Q: The target is a bacterial DUF3494 domain-containing protein: MSARADDPSAVSVQDAAGGCAFVNAPIVTTFFIDGCTSVFGICTAGTIDSGMLEGSTQFTLLTLGPGDLPDQLVYSGQLVITASGGALTINDSGALNPDATYFEIDSIASGTGDFVNAAGTLFSSGTSTTTGFEGTIAGRICLLPTDQTN

The starting design is an 85-residue minibinder: MKIPKVYLDKDGNIVFVGEDFDEDIRKVLEIAKEFIKTLPLPPIDSAVYIQRLPDGKFRAYVLAVVEEDGEIVSAIYLLDGLEVN

Co-folded model of the target and the binder:
């Protein structure tokens, strides 16, 4: 798939202005300890490789517990995406499976700059590695006008 | 390790599909889409991740996000042991 107007990996903030756009990009993260504020000592820092969200990520683990499947873990945390147009603060929840796959729902909580009124949901999935995670992050972002009912 | 991924909009239309999407995975997706119709509120965004199991059955994770009274609520549903054909 080459870059085109309907290519999620090439979508810009201007393409989503006043409406919604679908994004899809590679994400790669690495665990870090120094400066990690997680009570579990689990944080990641990484990059999103293209599109509107191209930039850096920082994740802090907040909760961790057993899931519904044997040896599955479910988790929640805070994800911050810092892109050239601004930052997104995201409520991140997901599962880590014993086969090293992960799936997560990333609900946009707030934003800055071009993302100040951002809303929507991202879904991240991929695999855990010895140093972090590799996968994709994709979903719908809306840069809608302020509404009195919010 | 390839995990078939399907992203659905609020109307259940496919927005994106991962690679290697064969006929059996498509049938599992249809089962997941029927399950989504049974939810108390239609999701505003959803994703379906599908795994083949060693016994030839399938597992689908349905990640659903709904808006309820101005709040975003999310859930992960497990459809395990699915058979196609």
């Amino acid at each position: 798939m080459s870059a085109r107007a309907d290519d999620p990996s090439a979508v810009s903030v201007q393409d989503a202005a006043g409406g919604c756009a679908f994004v899809n990009a590679p994400i790669v993260t690495t665990f870090f300890i120094d400066g990690c504020t997680s009570v579990f000592g689990i944080c990641t820092a990484g990059t999103i490789d293209s599109g509107m969200l191209e930039g850096s990520t920082q994740f802090t683990l907040l909760t961790l517990g057993p899931g519904d499947l044997p040896d599955q873990l479910v988790y929640s945390g805070q994800l911050v995406i810092t892109a050239s147009g601004g930052a997104l603060t995201i409520n991140d929840s997901g599962a880590l499976n014993p086969d090293a796959t992960y799936f997560e729902i990333d609900s946009i909580a707030s934003g800055t700059g071009d993302f100040v009124n951002a809303a929507g949901t991202l879904f991240s999935s991929g695999t855990s590695t010895t140093t972090g995670f590799e996968g994709t992050i994709a979903g719908r972002i809306c840069l809608l006008p302020t509404d009195q009912t919010n | 390790m390839k995990i078939p991924k399907v992203y659905l909009d609020k109307d259940g239309n496919i927005v994106f599909v991962g690679e290697d999407f064969d006929e059996d995975i498509r049938k599992v997706l249809e089962i997941a889409k029927e399950f989504i119709k049974t939810l108390p509120l239609p999701p505003i965004d959803s994703a379906v991740y599908i795994q083949r199991l060693p016994d030839g059955k399938f597992r689908a994770y349905v990640l659903a996000v709904v808006e309820e009274d101005g709040e975003i609520v999310s859930a992960i549903y497990l459809l395990d042991g699915l058979e196609v054909n």

How does it sit?

A: All structures and outcomes here are computed predictions, judged at the interface rather than measured. The binder lays its strands across the target's strands. Binder Y7, A47, L63 and V65 gather around target F123, while Y49, Y61 and L63 meet target F103. Binder V15 and F16 touch target F22, and M1 touches target T127. Binder K5 hydrogen-bonds to target S125 and T136, and D45 forms a salt bridge with target R140. Each mutation is made on the working design, the best so far, and is kept only if it improves on it.

Q: Does V15I leave the binder binding better or worse than the starting design?

A: Neither; predicted binding is about equal. Valine and isoleucine both rest against target F22 from the binder's second strand, so the extra carbon seems to add little.

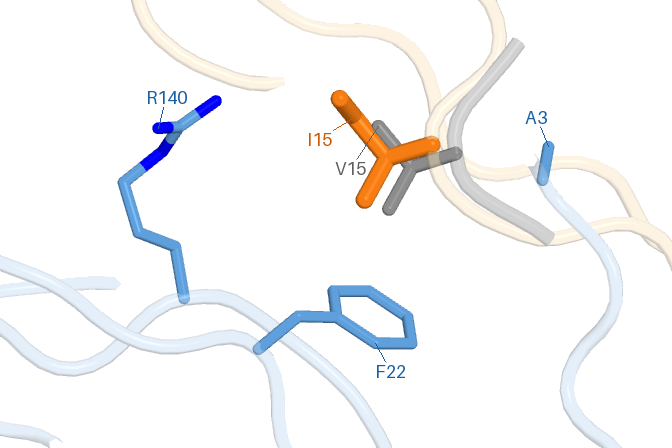
V15I near target F22 and R140, with the old side chain gray, the new one orange and target residues blue. In every panel, a dashed line is a polar contact in that particular model; the description keeps to bonds found in a majority of the models.

Q: Should I expect R26E to boost binding?

A: Yes, a boost is predicted, and this mutant becomes the working design. Neither residue at this helix position steadily touches the target, but the pose shifts. Binder I3 moves from target T101 to G135, P4 settles on target S125 and G126, and K5 loses its hydrogen bonds to S125 and T136. The charge reversal presumably acts indirectly; the contacts don't show how.

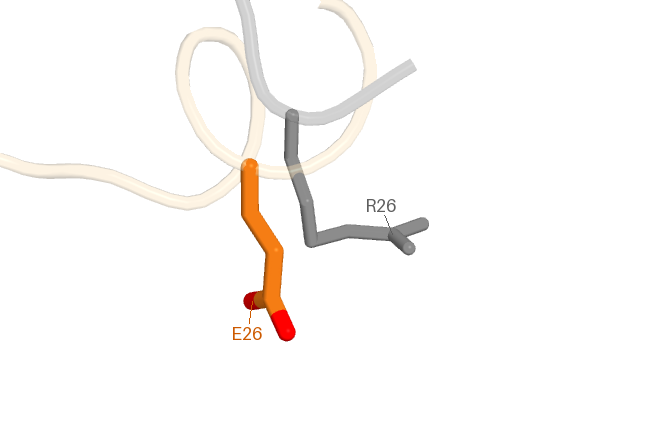
R26E, with no target residue close enough to draw.

Q: Does I76V affect how the binder binds?

A: It seems to: predicted binding weakens. On the binder's fifth strand, isoleucine reaches target G94 and F103, whereas valine keeps only F103. Glycine has no side chain, so reaching it probably takes the longer residue. Binder G12 also loses its backbone hydrogen bond to target R140.

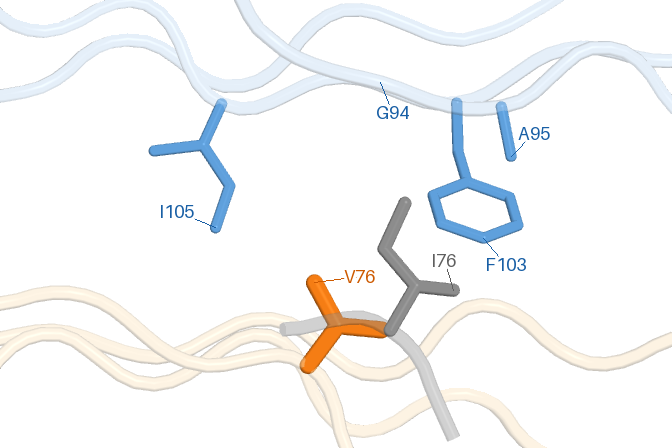
I76V beside target G94, A95, F103 and I105.

Q: Compared with the working design, does the K10R mutant bind better?

A: No, predicted binding is on a par. This binder loop position stays positive and makes no lasting target contact either way.

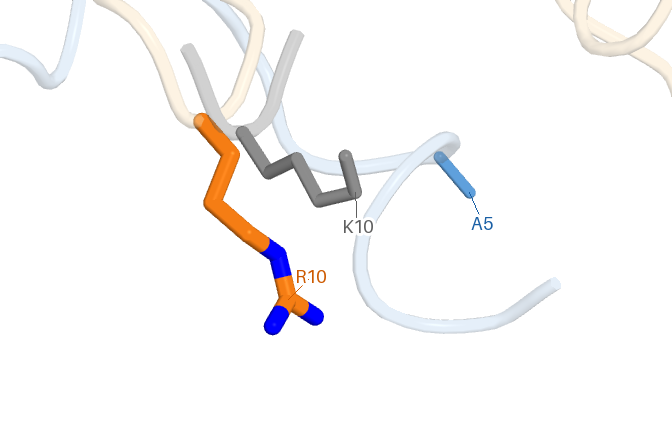
K10R near target A5.

Q: Tell me whether F16N leaves the binder holding the target better or worse than the working design does.

A: Far worse, by prediction. In the working design, this second-strand ring lies across target F123, S124, S125 and T136. Asparagine instead touches target F22 and hydrogen-bonds to N24, in a shifted pose that breaks binder I3's contact with G135 and P4's with S125 and G126. A small amide apparently cannot replace that broad aromatic surface.

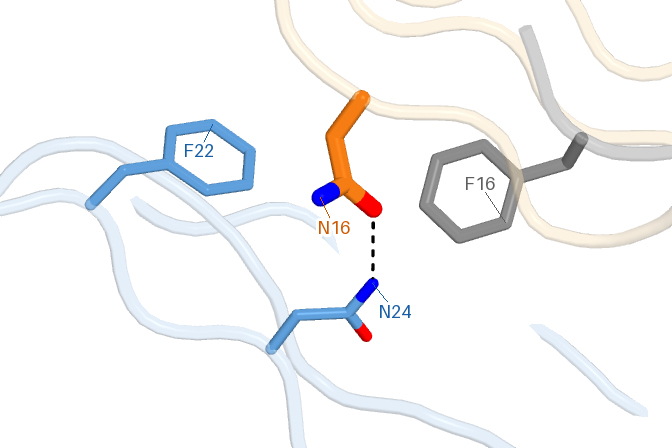
F16N with target F22 and N24, the old binder laid onto the new pose.

Q: Should I expect a boost from M1N?

A: No, expect a decline. Methionine at the binder's tip leans on target T127, while the shorter, polar asparagine finds no steady partner. The pose shifts, and binder I3 and P4 leave target G135, S125 and G126.

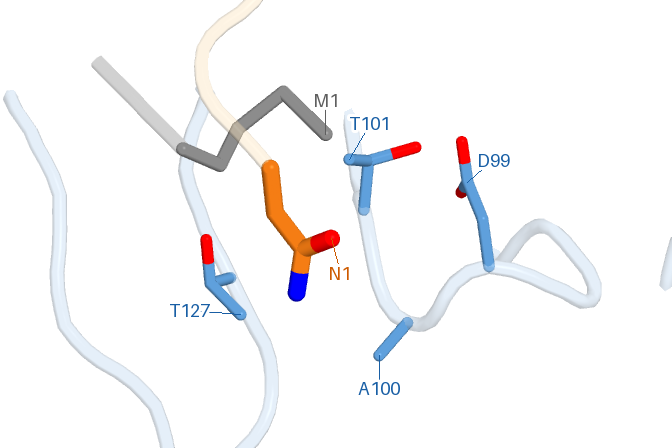
M1N near target D99, T101 and T127.

Q: Does P4I have any effect on binding?

A: It seems to: modelled binding weakens. Proline, in the binder's opening loop, nestles against target S125 and G126, and its backbone hydrogen-bonds to T136. Isoleucine keeps none of this. The pose changes, and binder V6 comes off target T136 and A138.

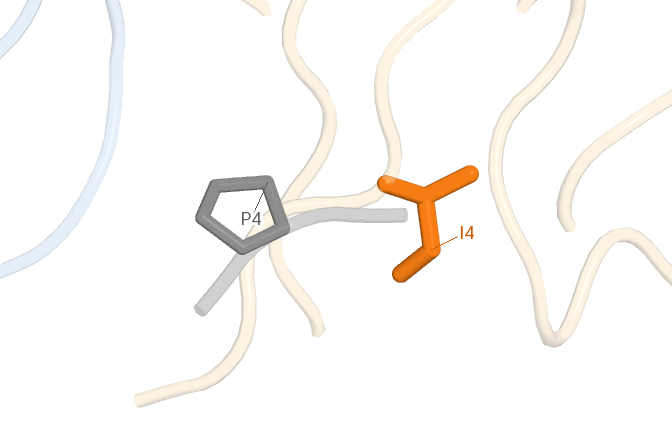
P4I, the old binder laid onto the new pose, with no target residue in range.

Q: Does the P4L mutant improve on the working design?

A: No, predicted binding falls sharply. Leucine also loses proline's contacts, and the binder shifts, with I3 returning to target T101. Hydrophobicity alone is evidently not enough here.

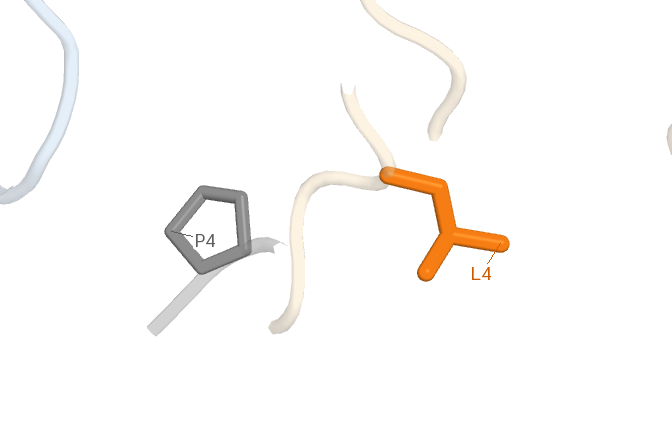
P4L, the old binder laid onto the new pose, with no target residue in range.

Q: With Y61R, does the binder bind better or worse than the working design?

A: Much worse in the prediction. Both residues touch target F103 from the binder's fourth strand, so the contacts alone don't explain the drop. Plausibly, a flat ring suits this hydrophobic patch better than a flexible, charged chain that is costly to bury.

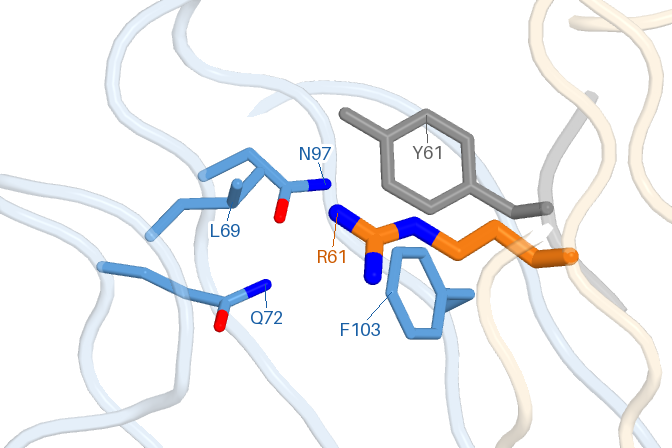
Y61R among target L69, Q72, N97 and F103.

Q: Is M1S likely to boost binding?

A: No, a decline is predicted. Like asparagine, serine loses target T127, and binder I3 and P4 slip from their places as the pose changes. Methionine's long, nonpolar chain may help hold this end down.

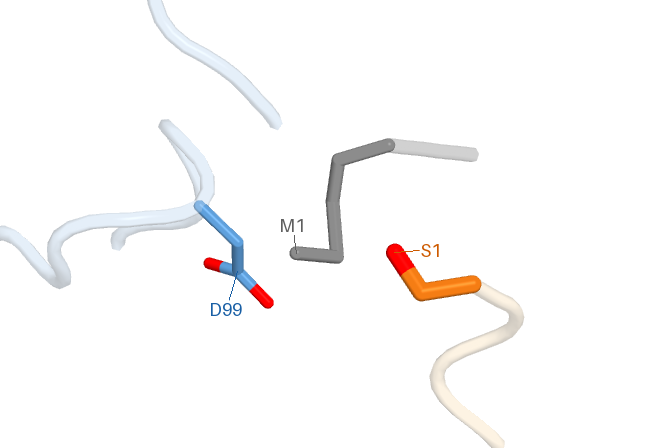
M1S near target D99, the old binder laid onto the new pose.

Q: Does P4H affect binding?

A: Apparently so: computed binding weakens. Histidine's ring gains no steady hold on the target. Binder K5 regains its hydrogen bonds to target S125 and T136 in the altered pose, but these seem not to repay the lost proline contacts.

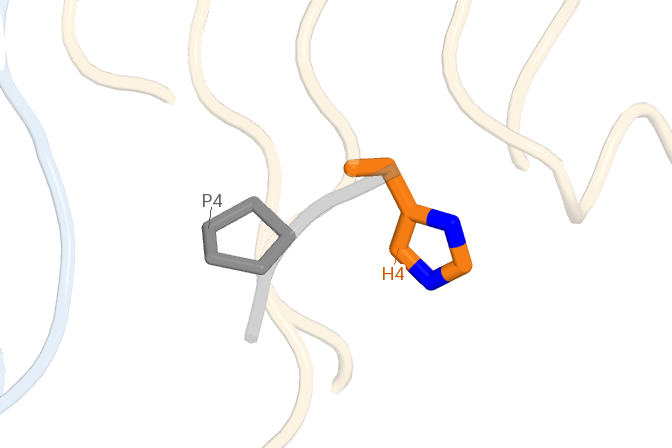
P4H, the old binder laid onto the new pose, with no target residue in range.

Q: Does the P4S mutant bind better than the working design?

A: No, predicted binding declines. Serine is small, yet it too loses target S125, G126 and T136 as the binder shifts, so bulk cannot be the whole problem. Proline's ring restricts the backbone, which may hold the loop in a shape that fits.

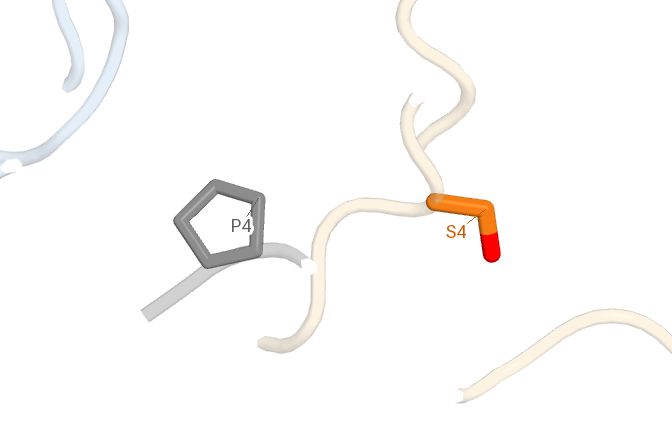
P4S, the old binder laid onto the new pose, with no target residue in range.

Q: Does A47L leave the binder gripping the target better or worse?

A: Worse, as modelled. Both residues meet target F123 from the binder's third strand, but with leucine the pose shifts, pulling binder I3 and P4 from target G135, S125 and G126. There is probably little room for a larger side chain.

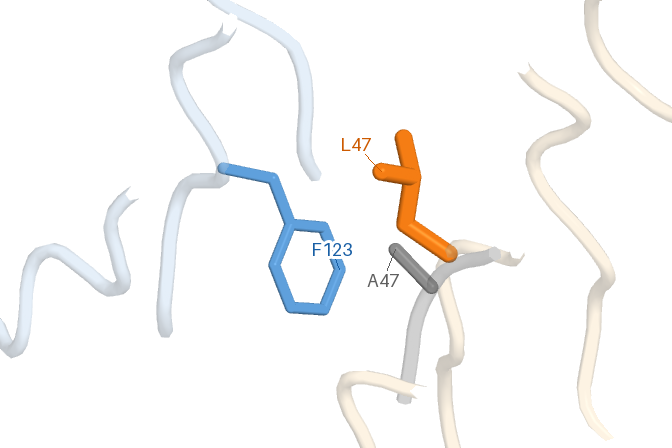
A47L against target F123.

Q: Should I expect S74G to strengthen binding?

A: Yes, a gain is predicted, and this mutant, carrying R26E too, becomes the working design. Serine on the binder's fifth strand hydrogen-bonds to target S93 and touches I105; glycine gives up that bond and only grazes I105. However, binder V65 now reaches I105, and Y61 reaches target L69. Removing the side chain may let these hydrophobic surfaces fit more closely.

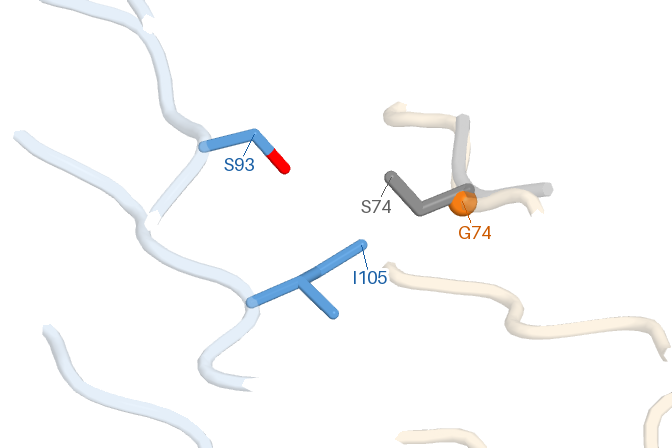
S74G beside target S93 and I105.

Q: Does I3K change how well the binder binds?

A: It seems to: predicted binding weakens greatly. Lysine still touches target G135 from the opening loop, though binder Y61 loses target L69. The contacts hardly account for so large a drop; a branched, nonpolar residue may simply cover the glycine better.

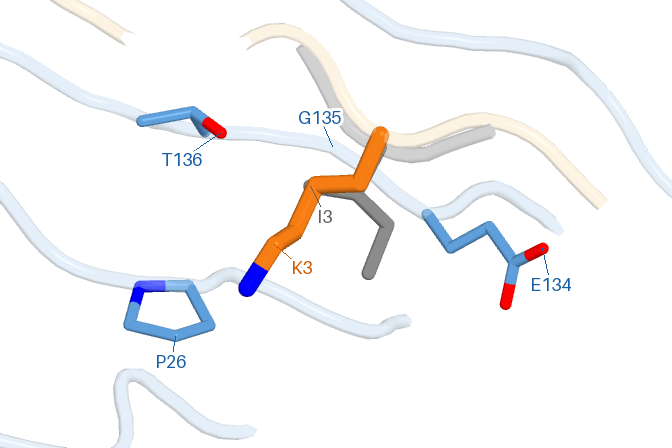
I3K near target P26, E134, G135 and T136.

Q: Against the working design, is binding improved in the P4K mutant?

A: No, predicted binding drops steeply. Lysine keeps none of proline's contacts, and the shifted pose takes binder V6 off target N24 and T136. That again suggests proline's shape matters.

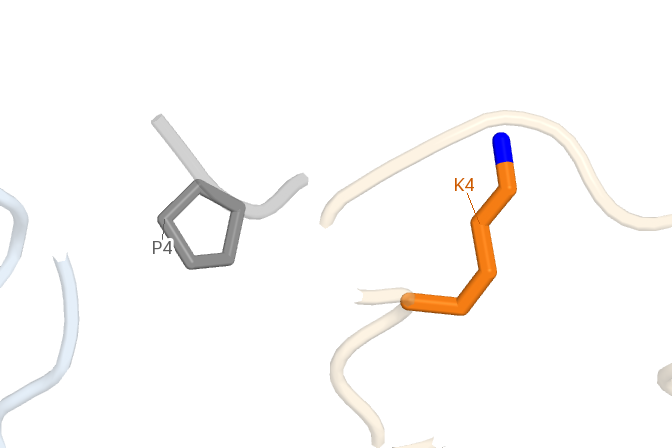
P4K, the old binder laid onto the new pose, with no target residue in range.

Q: Tell me whether the G18A mutant binds better or worse than the working design.

A: Neither; binding is predicted to be about the same. Neither residue in this binder loop steadily touches the target. Binder Y61 loses target L69, so that contact alone seems not to be decisive.

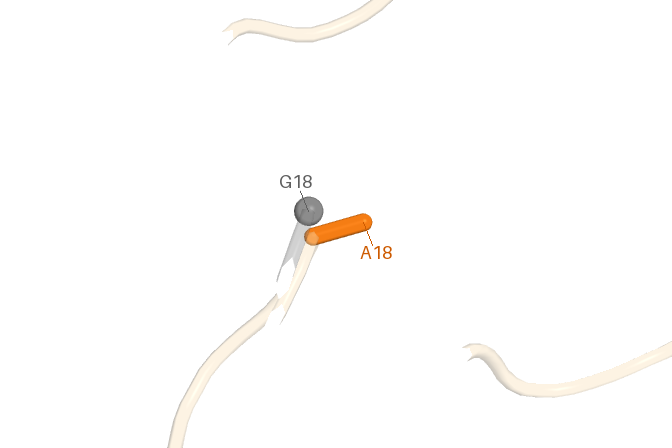
G18A, with no target residue close enough to draw.

Q: Which design is best overall?

A: The one with R26E and S74G, which has a confidently modelled interface and is predicted to bind far better than the start.

Its sequence is: MKIPKVYLDKDGNIVFVGEDFDEDIEKVLEIAKEFIKTLPLPPIDSAVYIQRLPDGKFRAYVLAVVEEDGEIVGAIYLLDGLEVN

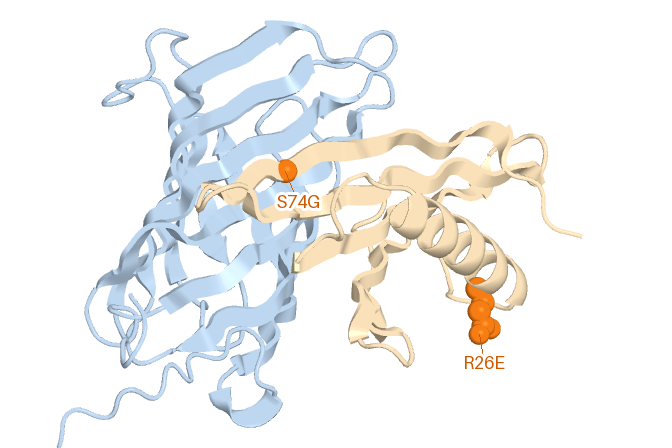
The final complex, target pale blue and binder pale orange, with side chains that differ from the start as orange spheres.

Q: What does this target want from a binder?

A: The predictions favor nonpolar cover over target F103, I105 and F123. Binder Y49, L63 and V65 contribute, alongside an aromatic ring at 61, isoleucine at 76, a small alanine at 47 and glycine at 74. Along target S124 to G126, G135 and T136, they favor isoleucine at binder position 3, proline at 4 and phenylalanine at 16. Methionine is preferred at 1, although it has no steady contact in the final model, and glutamate at 26, away from the interface.

Polar links complete the modelled site: binder Q51 and R59 to target D99, D45 to target T121, and the G12 backbone to target R140.

The predictions argue against replacing P4, putting positive charge at 3 or 61, using short polar residues at 1 or 16, enlarging 47 or shortening 76. Conservative swaps at 10, 15 and 18 appear to offer little.